# Side-chain replacements in a minibinder against a bacterial PIN domain-containing protein

The target is a bacterial PIN domain-containing protein.

Target sequence: MTVGPFLADTHVILWSISDDRRLSEHHRAILASEAVVFASAASAWEIAIKRSIGKLNVPDDLTTLLPKMQFQPLAVTFQHANAVGGLPHHGDPFDRLLIAQAQVEKLSILTADPHFARYDVALA

Starting minibinder, 84 residues: ASSEVREIVKIANKLLDKVPGASEIGKERIKMMMIKKLGQEIELLSDIIDILKYLMKFNKMSPELREAFEKGIKKSEKKLAELQ

Structure prediction before any mutation:
Amino acid sequence: MTVGPFLADTHVILWSISDDRRLSEHHRAILASEAVVFASAASAWEIAIKRSIGKLNVPDDLTTLLPKMQFQPLAVTFQHANAVGGLPHHGDPFDRLLIAQAQVEKLSILTADPHFARYDVALA
Amino acid sequence: ASSEVREIVKIANKLLDKVPGASEIGKERIKMMMIKKLGQEIELLSDIIDILKYLMKFNKMSPELREAFEKGIKKSEKKLAELQ
């Protein structure tokens, strides 16, 4: 049931915190398990930007609480950033960075977004 | 973990269950954190304090629930100070 380690996309993080019905039973089971689930600094950045421009109504200290909610922080490195340039297609820069990180760090991405399937990355 | 820290964890669990509109998965992950950190009393108490303060700031609470949260925070802060 629990394999890993995982990298949660930004929506999965937000849905887990807000008890959103879009969070699948599969993802709920993983999140309730002992599996390691990373939360990227890229997601923290996306949340901060969307909050600052009024697109997201979340607490201003949400991302500092993620480690206390059992999300393992994942920093963005130069290797991650450079890897984005090798990705095919075009798309959301935050998602592309998550994909690059998952490829470099060998993580399975927790996502409900079908667009991630267009990339050479493990999905859960 | 000491009996007082275990009591604080029980209080925190009860408070989490009373928060209106809180995510069930979010609560579950916090409960897992508390269990995982029972052997790390200083870090655990610090995290409990941070989480309770966060919930008070961002969840609508009755005056009675807010008072219960404040008491839980003060009890946790007192124990944390004793351990430091």
């Amino acid at each position: 049931m629990t394999v890993g380690p995982f990298l949660a996309d930004t929506h999965v993080i937000l849905w887990s915190i807000s008890d959103d019905r879009r969070l699948s039973e599969h993802h709920r089971a993983i999140l309730a398990s002992e599996a390691v689930v990373f939360a990227s600094a890229a997601s923290a950045w996306e949340i901060a930007i969307k909050r600052s421009i009024g697109k997201l109504n979340v607490p201003d200290d949400l991302t500092t609480l993620l480690p206390k909610m059992q999300f393992q922080p994942l920093a963005v490195t130069f290797q991650h950033a450079n890897a984005v340039g090798g990705l095919p297609h075009h798309g959301d820069p935050f998602d592309r960075l998550l994909i690059a990180q998952a490829q470099v760090e060998k993580l399975s991405i927790l996502t409900a977004d079908p667009h991630f399937a267009r990339y050479d990355v493990a999905l859960a | 973990a000491s009996s007082e820290v275990r009591e604080i964890v029980k209080i925190a669990n009860k408070l989490l269950d009373k928060v209106p509109g809180a995510s069930e998965i979010g609560k579950e992950r916090i409960k897992m954190m508390m269990i995982k950190k029972l052997g790390q009393e200083i870090e655990l108490l610090s995290d409990i304090i941070d989480i309770l303060k966060y919930l008070m700031k961002f969840n609508k609470m009755s005056p009675e629930l807010r008072e219960a949260f404040e008491k839980g925070i003060k009890k946790s802060e007192k124990k944390l100070a004793e351990l430091q």

All structures and binding outcomes described here are computed predictions, and none comes from an assay.

## Asp47 to Phe

Replacing binder Asp47 with Phe makes predicted affinity far lower than that of the template, the best design so far and at this point the starting sequence. Asp47, on helix 3, lies against target Lys68 and forms a salt bridge with it. The variant cannot be placed reliably on the target, plausibly because an uncharged ring offers the lysine no countercharge. Asp47 stays.

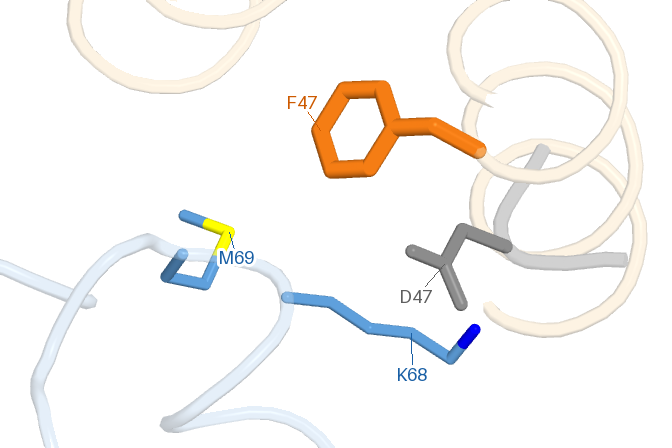
Asp47 to Phe, with the old side chain in gray, the new one in orange, and target Lys68 and Met69 in blue. These views use one predicted model apiece and draw its polar contacts as dashes; the text counts only contacts that most of the models share.

## Met32 to Arg

With Arg in place of Met32 on binder helix 2, predicted affinity is essentially unchanged. The methionine rests against target Ala32, whereas the arginine hydrogen-bonds to the backbone of target Leu31 and Ala32 and touches Gln70. Meanwhile, binder Ile25 loses contact with target Ser16, and binder Arg29 no longer packs against target Leu31. The gains and losses may cancel, and the template keeps Met32.

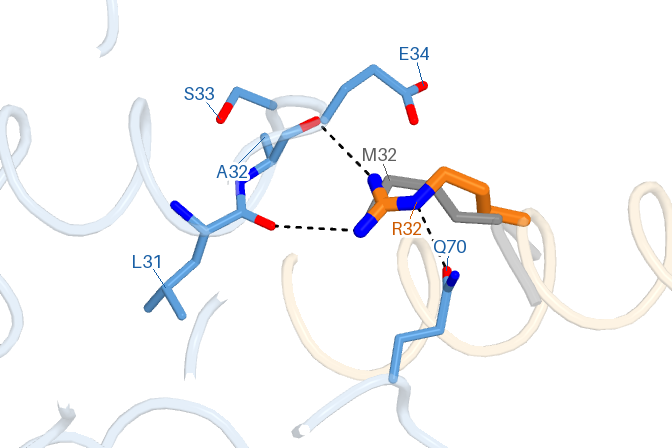
Met32 to Arg beside target Leu31, Ala32, Ser33, Glu34 and Gln70.

## Gly26 to Val

The Gly26 to Val variant underperforms the template in silico. Gly26, on binder helix 2, comes close enough to target Ser16 for a hydrogen bond between their backbones. No dependable bound structure emerges with valine, whose branched side chain may obstruct that close approach. Glycine is retained.

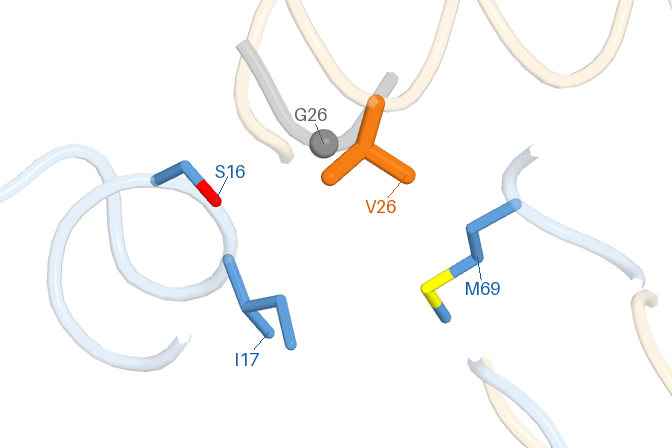
Gly26 to Val, shown with target Ser16, Ile17 and Met69.

## Ile30 to Glu

The modelled interaction gets much weaker when binder Ile30 becomes Glu. This helix 2 isoleucine only grazes target Met69, and the variant's position on the target is uncertain, so the contacts do little to explain the size of the loss. A charge may be costly beside the nonpolar methionine, or it may disturb the binder's own packing. The replacement is dropped.

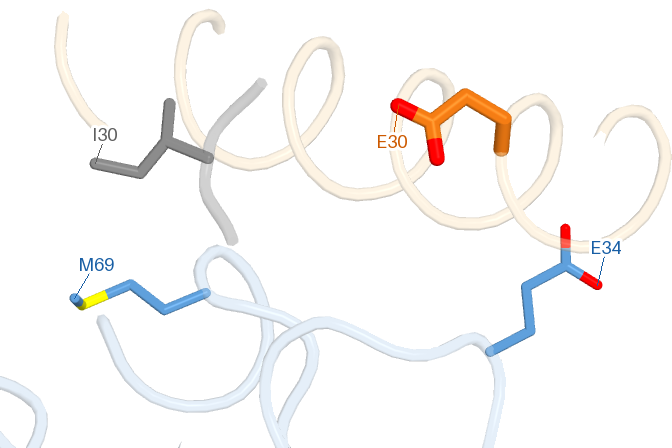
Ile30 to Glu, with the variant laid onto the template's pose near target Glu34 and Met69.

## Ser23 to Asn

Changing binder Ser23 to Asn is expected to reduce affinity sharply. From the loop before helix 2, Ser23 hydrogen-bonds to the backbone of target Ser16 and nestles against Ile17 and Ser18. The variant yields no trustworthy complex. Asparagine can also donate hydrogen bonds, but its larger amide probably fits poorly so near the target backbone. Ser23 remains.

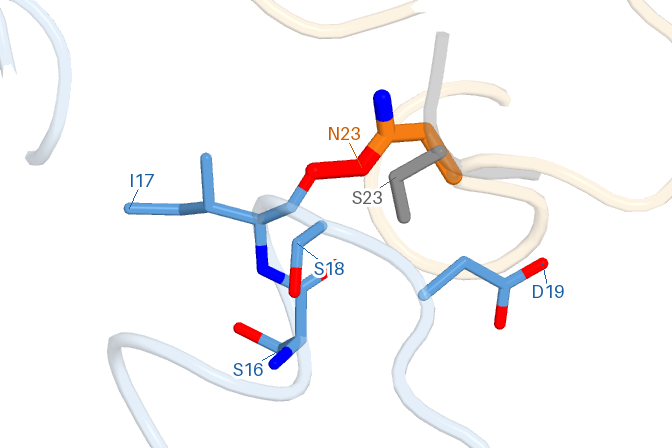
Ser23 to Asn next to target Ser16, Ile17, Ser18 and Asp19.

## Ile25 to Gly

With Ile25 changed to Gly, the design is expected to be a weaker binder. Ile25, on binder helix 2, lays its nonpolar side chain against target Ser16 and Leu31, and without it the binding mode is unresolved. Glycine removes that packing and tends to destabilize helices, and either effect could contribute. The template keeps its isoleucine.

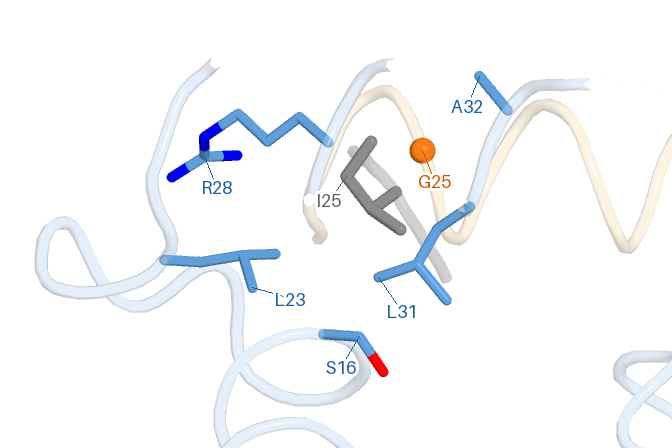
Ile25 to Gly among target Ser16, Leu23, Arg28, Leu31 and Ala32.

## Ser23 to Ala

Predicted affinity is lower with Ala in place of binder Ser23. Alanine is small enough for the site but lacks the hydroxyl that bonds to the backbone of target Ser16. The variant has no well-defined placement to inspect, but the result suggests that small size alone is insufficient here. Serine stays.

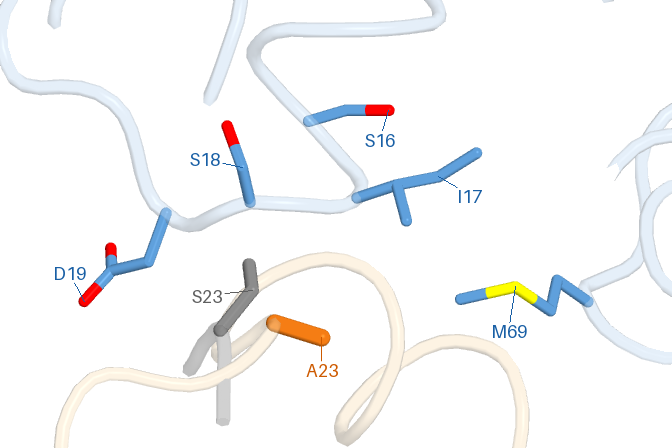
Ser23 to Ala with target Ser16 through Asp19 and Met69.

## Asn59 to Phe

Replacing binder Asn59 with Phe makes the modelled interaction much stronger. Asn59, in the loop after helix 3, has no persistent contact with the target, while the phenyl ring settles against target Ile17 and Ser18. Binder Ser23 also gains packing against target Ser16 and a backbone-to-backbone hydrogen bond with Ile17, and the backbone of binder Arg29 bonds to target Gln70.

The ring probably covers nonpolar surface on target Ile17 and steadies the neighboring hydrogen bonds. This variant becomes the template.

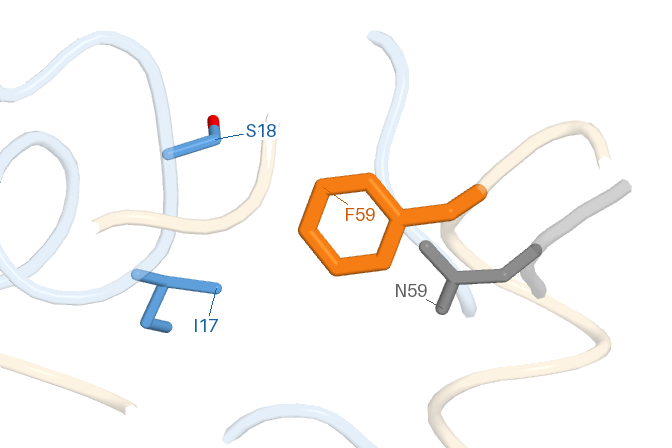
Asn59 to Phe beside target Ile17 and Ser18.

## Glu24 to Arg

Exchanging Glu24 for Arg on binder helix 2 is expected to reduce affinity. Neither side chain makes a lasting contact with the target, and the one change elsewhere is added packing between binder Arg29 and target Met69. The contacts do not account for the decline. Glu24 is kept.

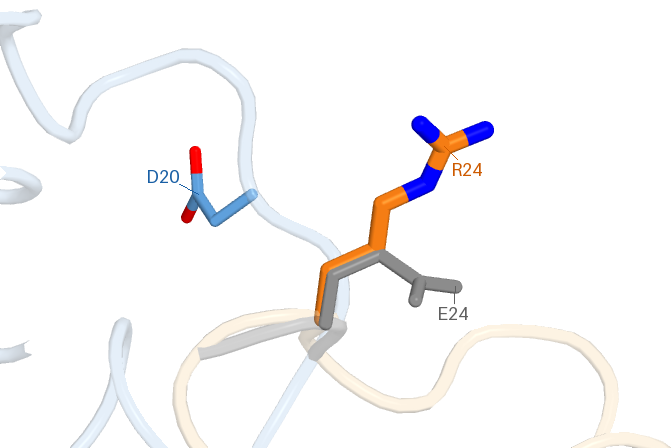
Glu24 to Arg, shown with target Asp20.

## Ser23 to Thr

The variant with Thr for binder Ser23 underperforms in silico. Threonine preserves the hydrogen bond to the backbone of target Ser16 and extends its contacts to Asp19 and Asp20, while the backbone of binder Ile25 gains a bond to target Asp20. However, the backbone bond with target Ile17 disappears, as does the one from the backbone of binder Arg29 to target Gln70. The extra methyl group may shift the loop out of register, and the replacement is not adopted.

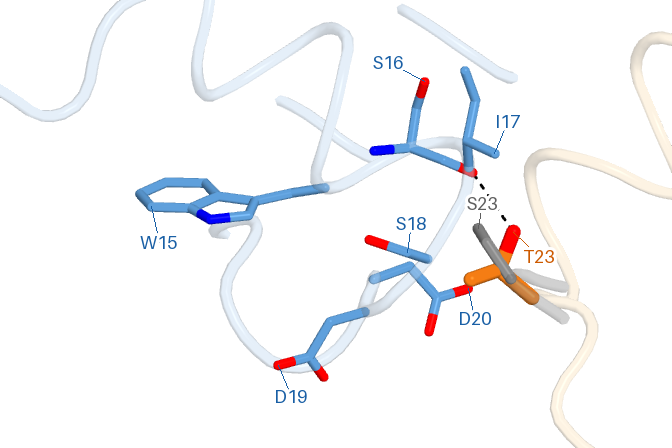
Ser23 to Thr along target Trp15 through Asp20.

## Ser23 to Asn on the Phe59 template

With Phe59 present, changing binder Ser23 to Asn again gives far lower predicted affinity. Asn23 keeps the backbone bond with target Ile17, but its side chain bonds to the backbone of target Trp15 and Ser18 instead of Ser16. Farther away, target Gln70 loses its hydrogen bonds with binder Lys36 and the backbone of binder Arg29. Accommodating the amide seems to come at the expense of helix 2, and the template is unchanged.

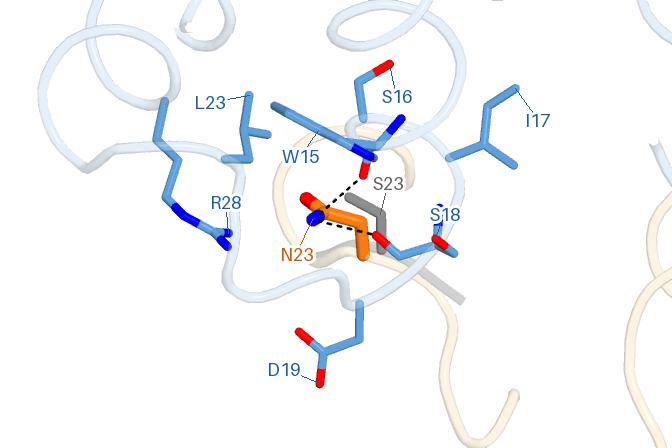
Ser23 to Asn with target Trp15 through Asp19, Leu23 and Arg28.

## Met32 to Arg on the Phe59 template

On this template, replacing binder Met32 with Arg is expected to enhance affinity. The methionine here only brushes target Ala32, Ser33, Glu34 and Gln70. Arginine hydrogen-bonds to the backbone of target Ala32, lies against Gln70 and forms a salt bridge with Glu34.

The earlier Arg32 variant lacked that salt bridge and gave up contacts elsewhere, which may explain why the same replacement fares differently. Arg32 joins Phe59 in the template.

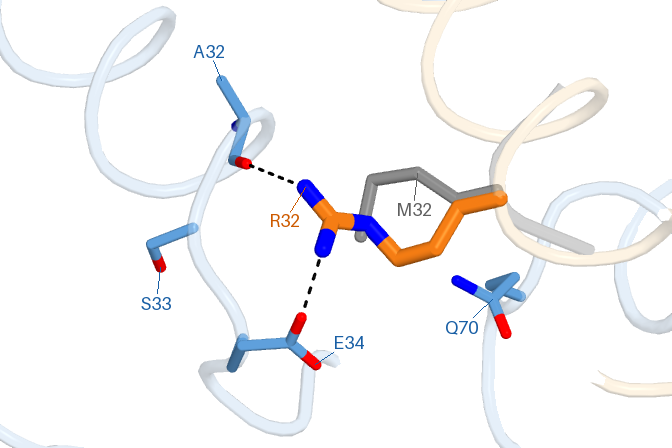
Met32 to Arg near target Ala32, Ser33, Glu34 and Gln70.

## Phe59 to Tyr

The Phe59 to Tyr variant is expected to be a much weaker binder. Where binder Phe59 sits against target Ile17 and Ser18, tyrosine makes only glancing contact with Ile17. Binder Ser23 picks up contact with target Asp19 but loses its packing against Ser16 and its backbone bond with Ile17. The backbone bond between binder Gly21 and target Asp19 also goes.

The added hydroxyl appears to unseat the ring from a site that prefers a nonpolar group, consistent with the advantage of Phe over Asn. Phe59 stays.

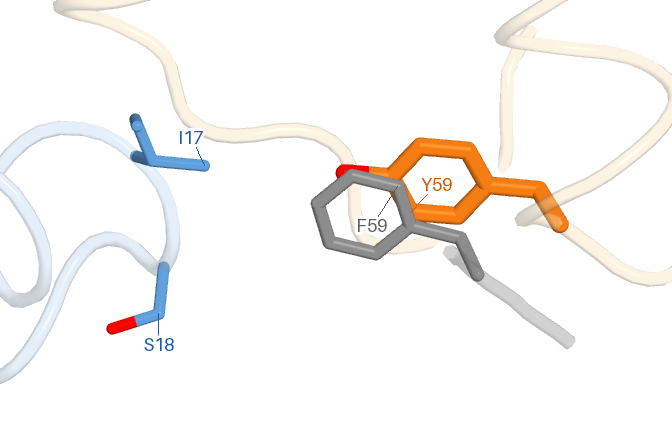
Phe59 to Tyr next to target Ile17 and Ser18.

## Tyr54 to Ile

Predicted affinity is higher when Tyr54 on binder helix 3 becomes Ile. Tyrosine contacts target Pro59, Asp61, Leu62 and Leu65, and isoleucine keeps all but Pro59. New packing appears between binder Arg29 and target Met69, and between binder Met33 and target Lys68. A more compact hydrophobic side chain may suit the target leucines while letting helix 2 settle closer. Ile54 is carried forward with Arg32 and Phe59.

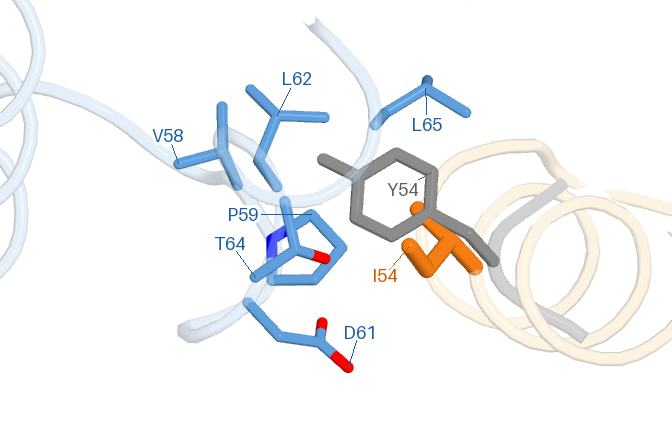
Tyr54 to Ile among target Val58, Pro59, Asp61, Leu62, Thr64 and Leu65.

## Ile54 to Gly

Changing binder Ile54 to Gly leaves the modelled interaction far weaker. The packing against target Asp61, Leu62 and Leu65 gives way to faint contact with Pro59 and Leu65. The helix 2 contacts that arrived with Ile54 vanish, along with the salt bridge from binder Arg32 to target Glu34. The site apparently needs some nonpolar bulk, and glycine may also loosen helix 3. Ile54 is retained.

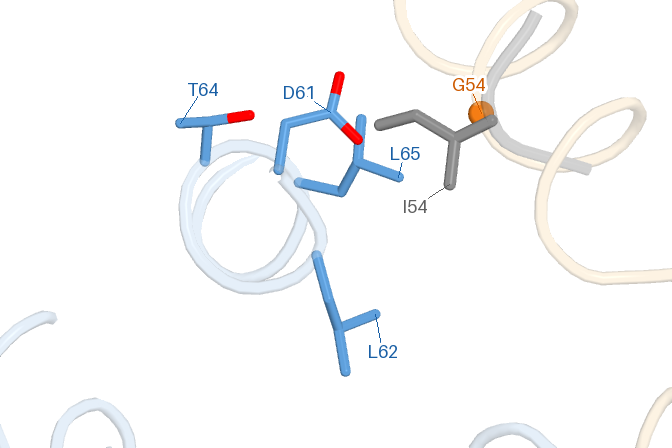
Ile54 to Gly beside target Asp61, Leu62, Thr64 and Leu65.

## Arg29 to Phe

With Phe in place of binder Arg29, the variant underperforms in silico by a wide margin. From helix 2, the arginine side chain hydrogen-bonds to the backbone of target Leu31, Met69 and Gln70, linking separate stretches of the chain. Phenylalanine touches target Ala32, Met69 and Gln70 but cannot supply those bonds.

Target Ser16 also loses its packing with binder Ser23 and its bond with binder Gly26, and binder Arg32 loses its bond to target Ala32. These wider losses suggest that Arg29 anchors the helix, and it remains in the template.

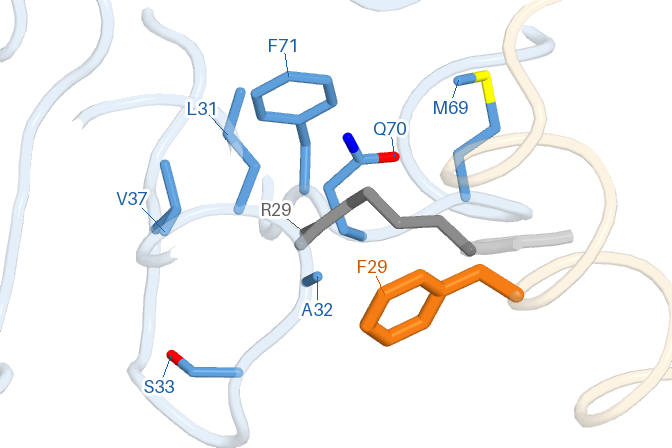
Arg29 to Phe with target Leu31, Ala32, Ser33, Val37, Met69, Gln70 and Phe71.

## Ile54 to Arg

Replacing binder Ile54 with Arg is expected to reduce affinity greatly. Arginine forms a salt bridge with target Asp61 and a hydrogen bond to Thr64, but gives up the contacts with Leu62 and Leu65. The new polar interactions probably cannot repay the loss of hydrophobic packing against those leucines. The template keeps Ile54.

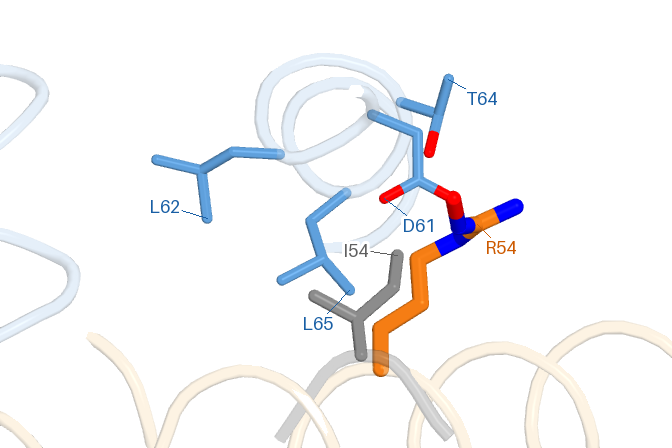
Ile54 to Arg near target Asp61, Leu62, Thr64 and Leu65.

## Ser23 to Met

The modelled interaction gets weaker when binder Ser23 becomes Met. Methionine retains the backbone bond with target Ile17 and reaches farther, to Ser18, Asp19, Asp20, Leu23 and Arg28 of the target. It cannot make the hydrogen bonds that serine's side chain forms in this template with the backbone of target Trp15 and Ser16, and binder Ile54 loses contact with target Leu62. Broader contact seems a poor substitute for a small, well-placed hydroxyl, and Ser23 stays.

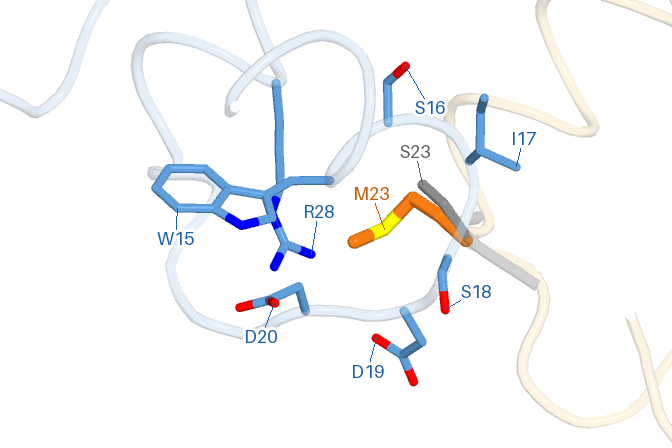
Ser23 to Met with target Trp15 through Asp20 and Arg28.

## Met32 to Arg, Tyr54 to Ile and Asn59 to Phe together

The top-ranked design of the series carries Arg32, Ile54 and Phe59. It is expected to be a much stronger binder than the starting design, and its interface is predicted with confidence.

Final sequence: ASSEVREIVKIANKLLDKVPGASEIGKERIKRMMIKKLGQEIELLSDIIDILKILMKFFKMSPELREAFEKGIKKSEKKLAELQ

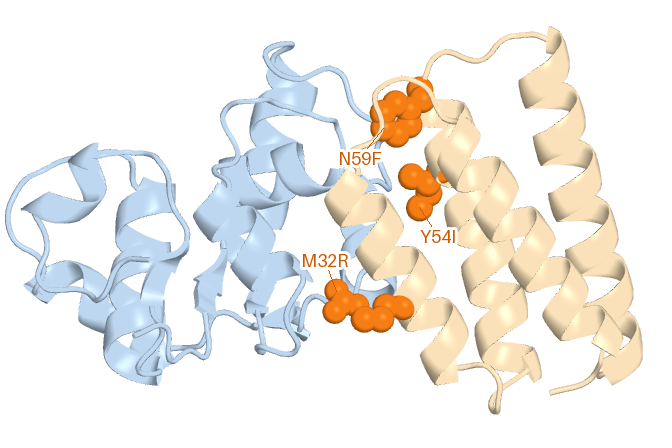
The whole final complex, with the target in pale blue, the binder in pale orange and the side chains that differ from the start as orange spheres.

Along target Trp15 through Asp19, the predictions favor a close approach by small binder residues. Serine at binder position 23 outranks Ala, Thr, Asn and Met, and glycine at 26 outranks Val. Binder Phe59 covers target Ile17 and Ser18, where the more polar Asn and Tyr do far less well.

On binder helix 2, the predictions favor Arg29 for its hydrogen bonds to the target backbone, and Arg32 when it can reach target Glu34. The nonpolar Ile25 and Ile30 of the binder meet target Leu31 and Met69. On helix 3, the preference is for an acidic residue at position 47, which joins binder Asp50 in pairing with target Lys68, and for a compact hydrophobic residue at 54 against target Leu62 and Leu65.

The replacements to avoid, according to these predictions, are Phe for the binder's charged residues at 29 and 47, glycine at 25 or 54, Glu at 30, and Arg at 24 or 54. Added contacts tend not to help when they displace hydrogen bonds to the target backbone or packing against its leucines.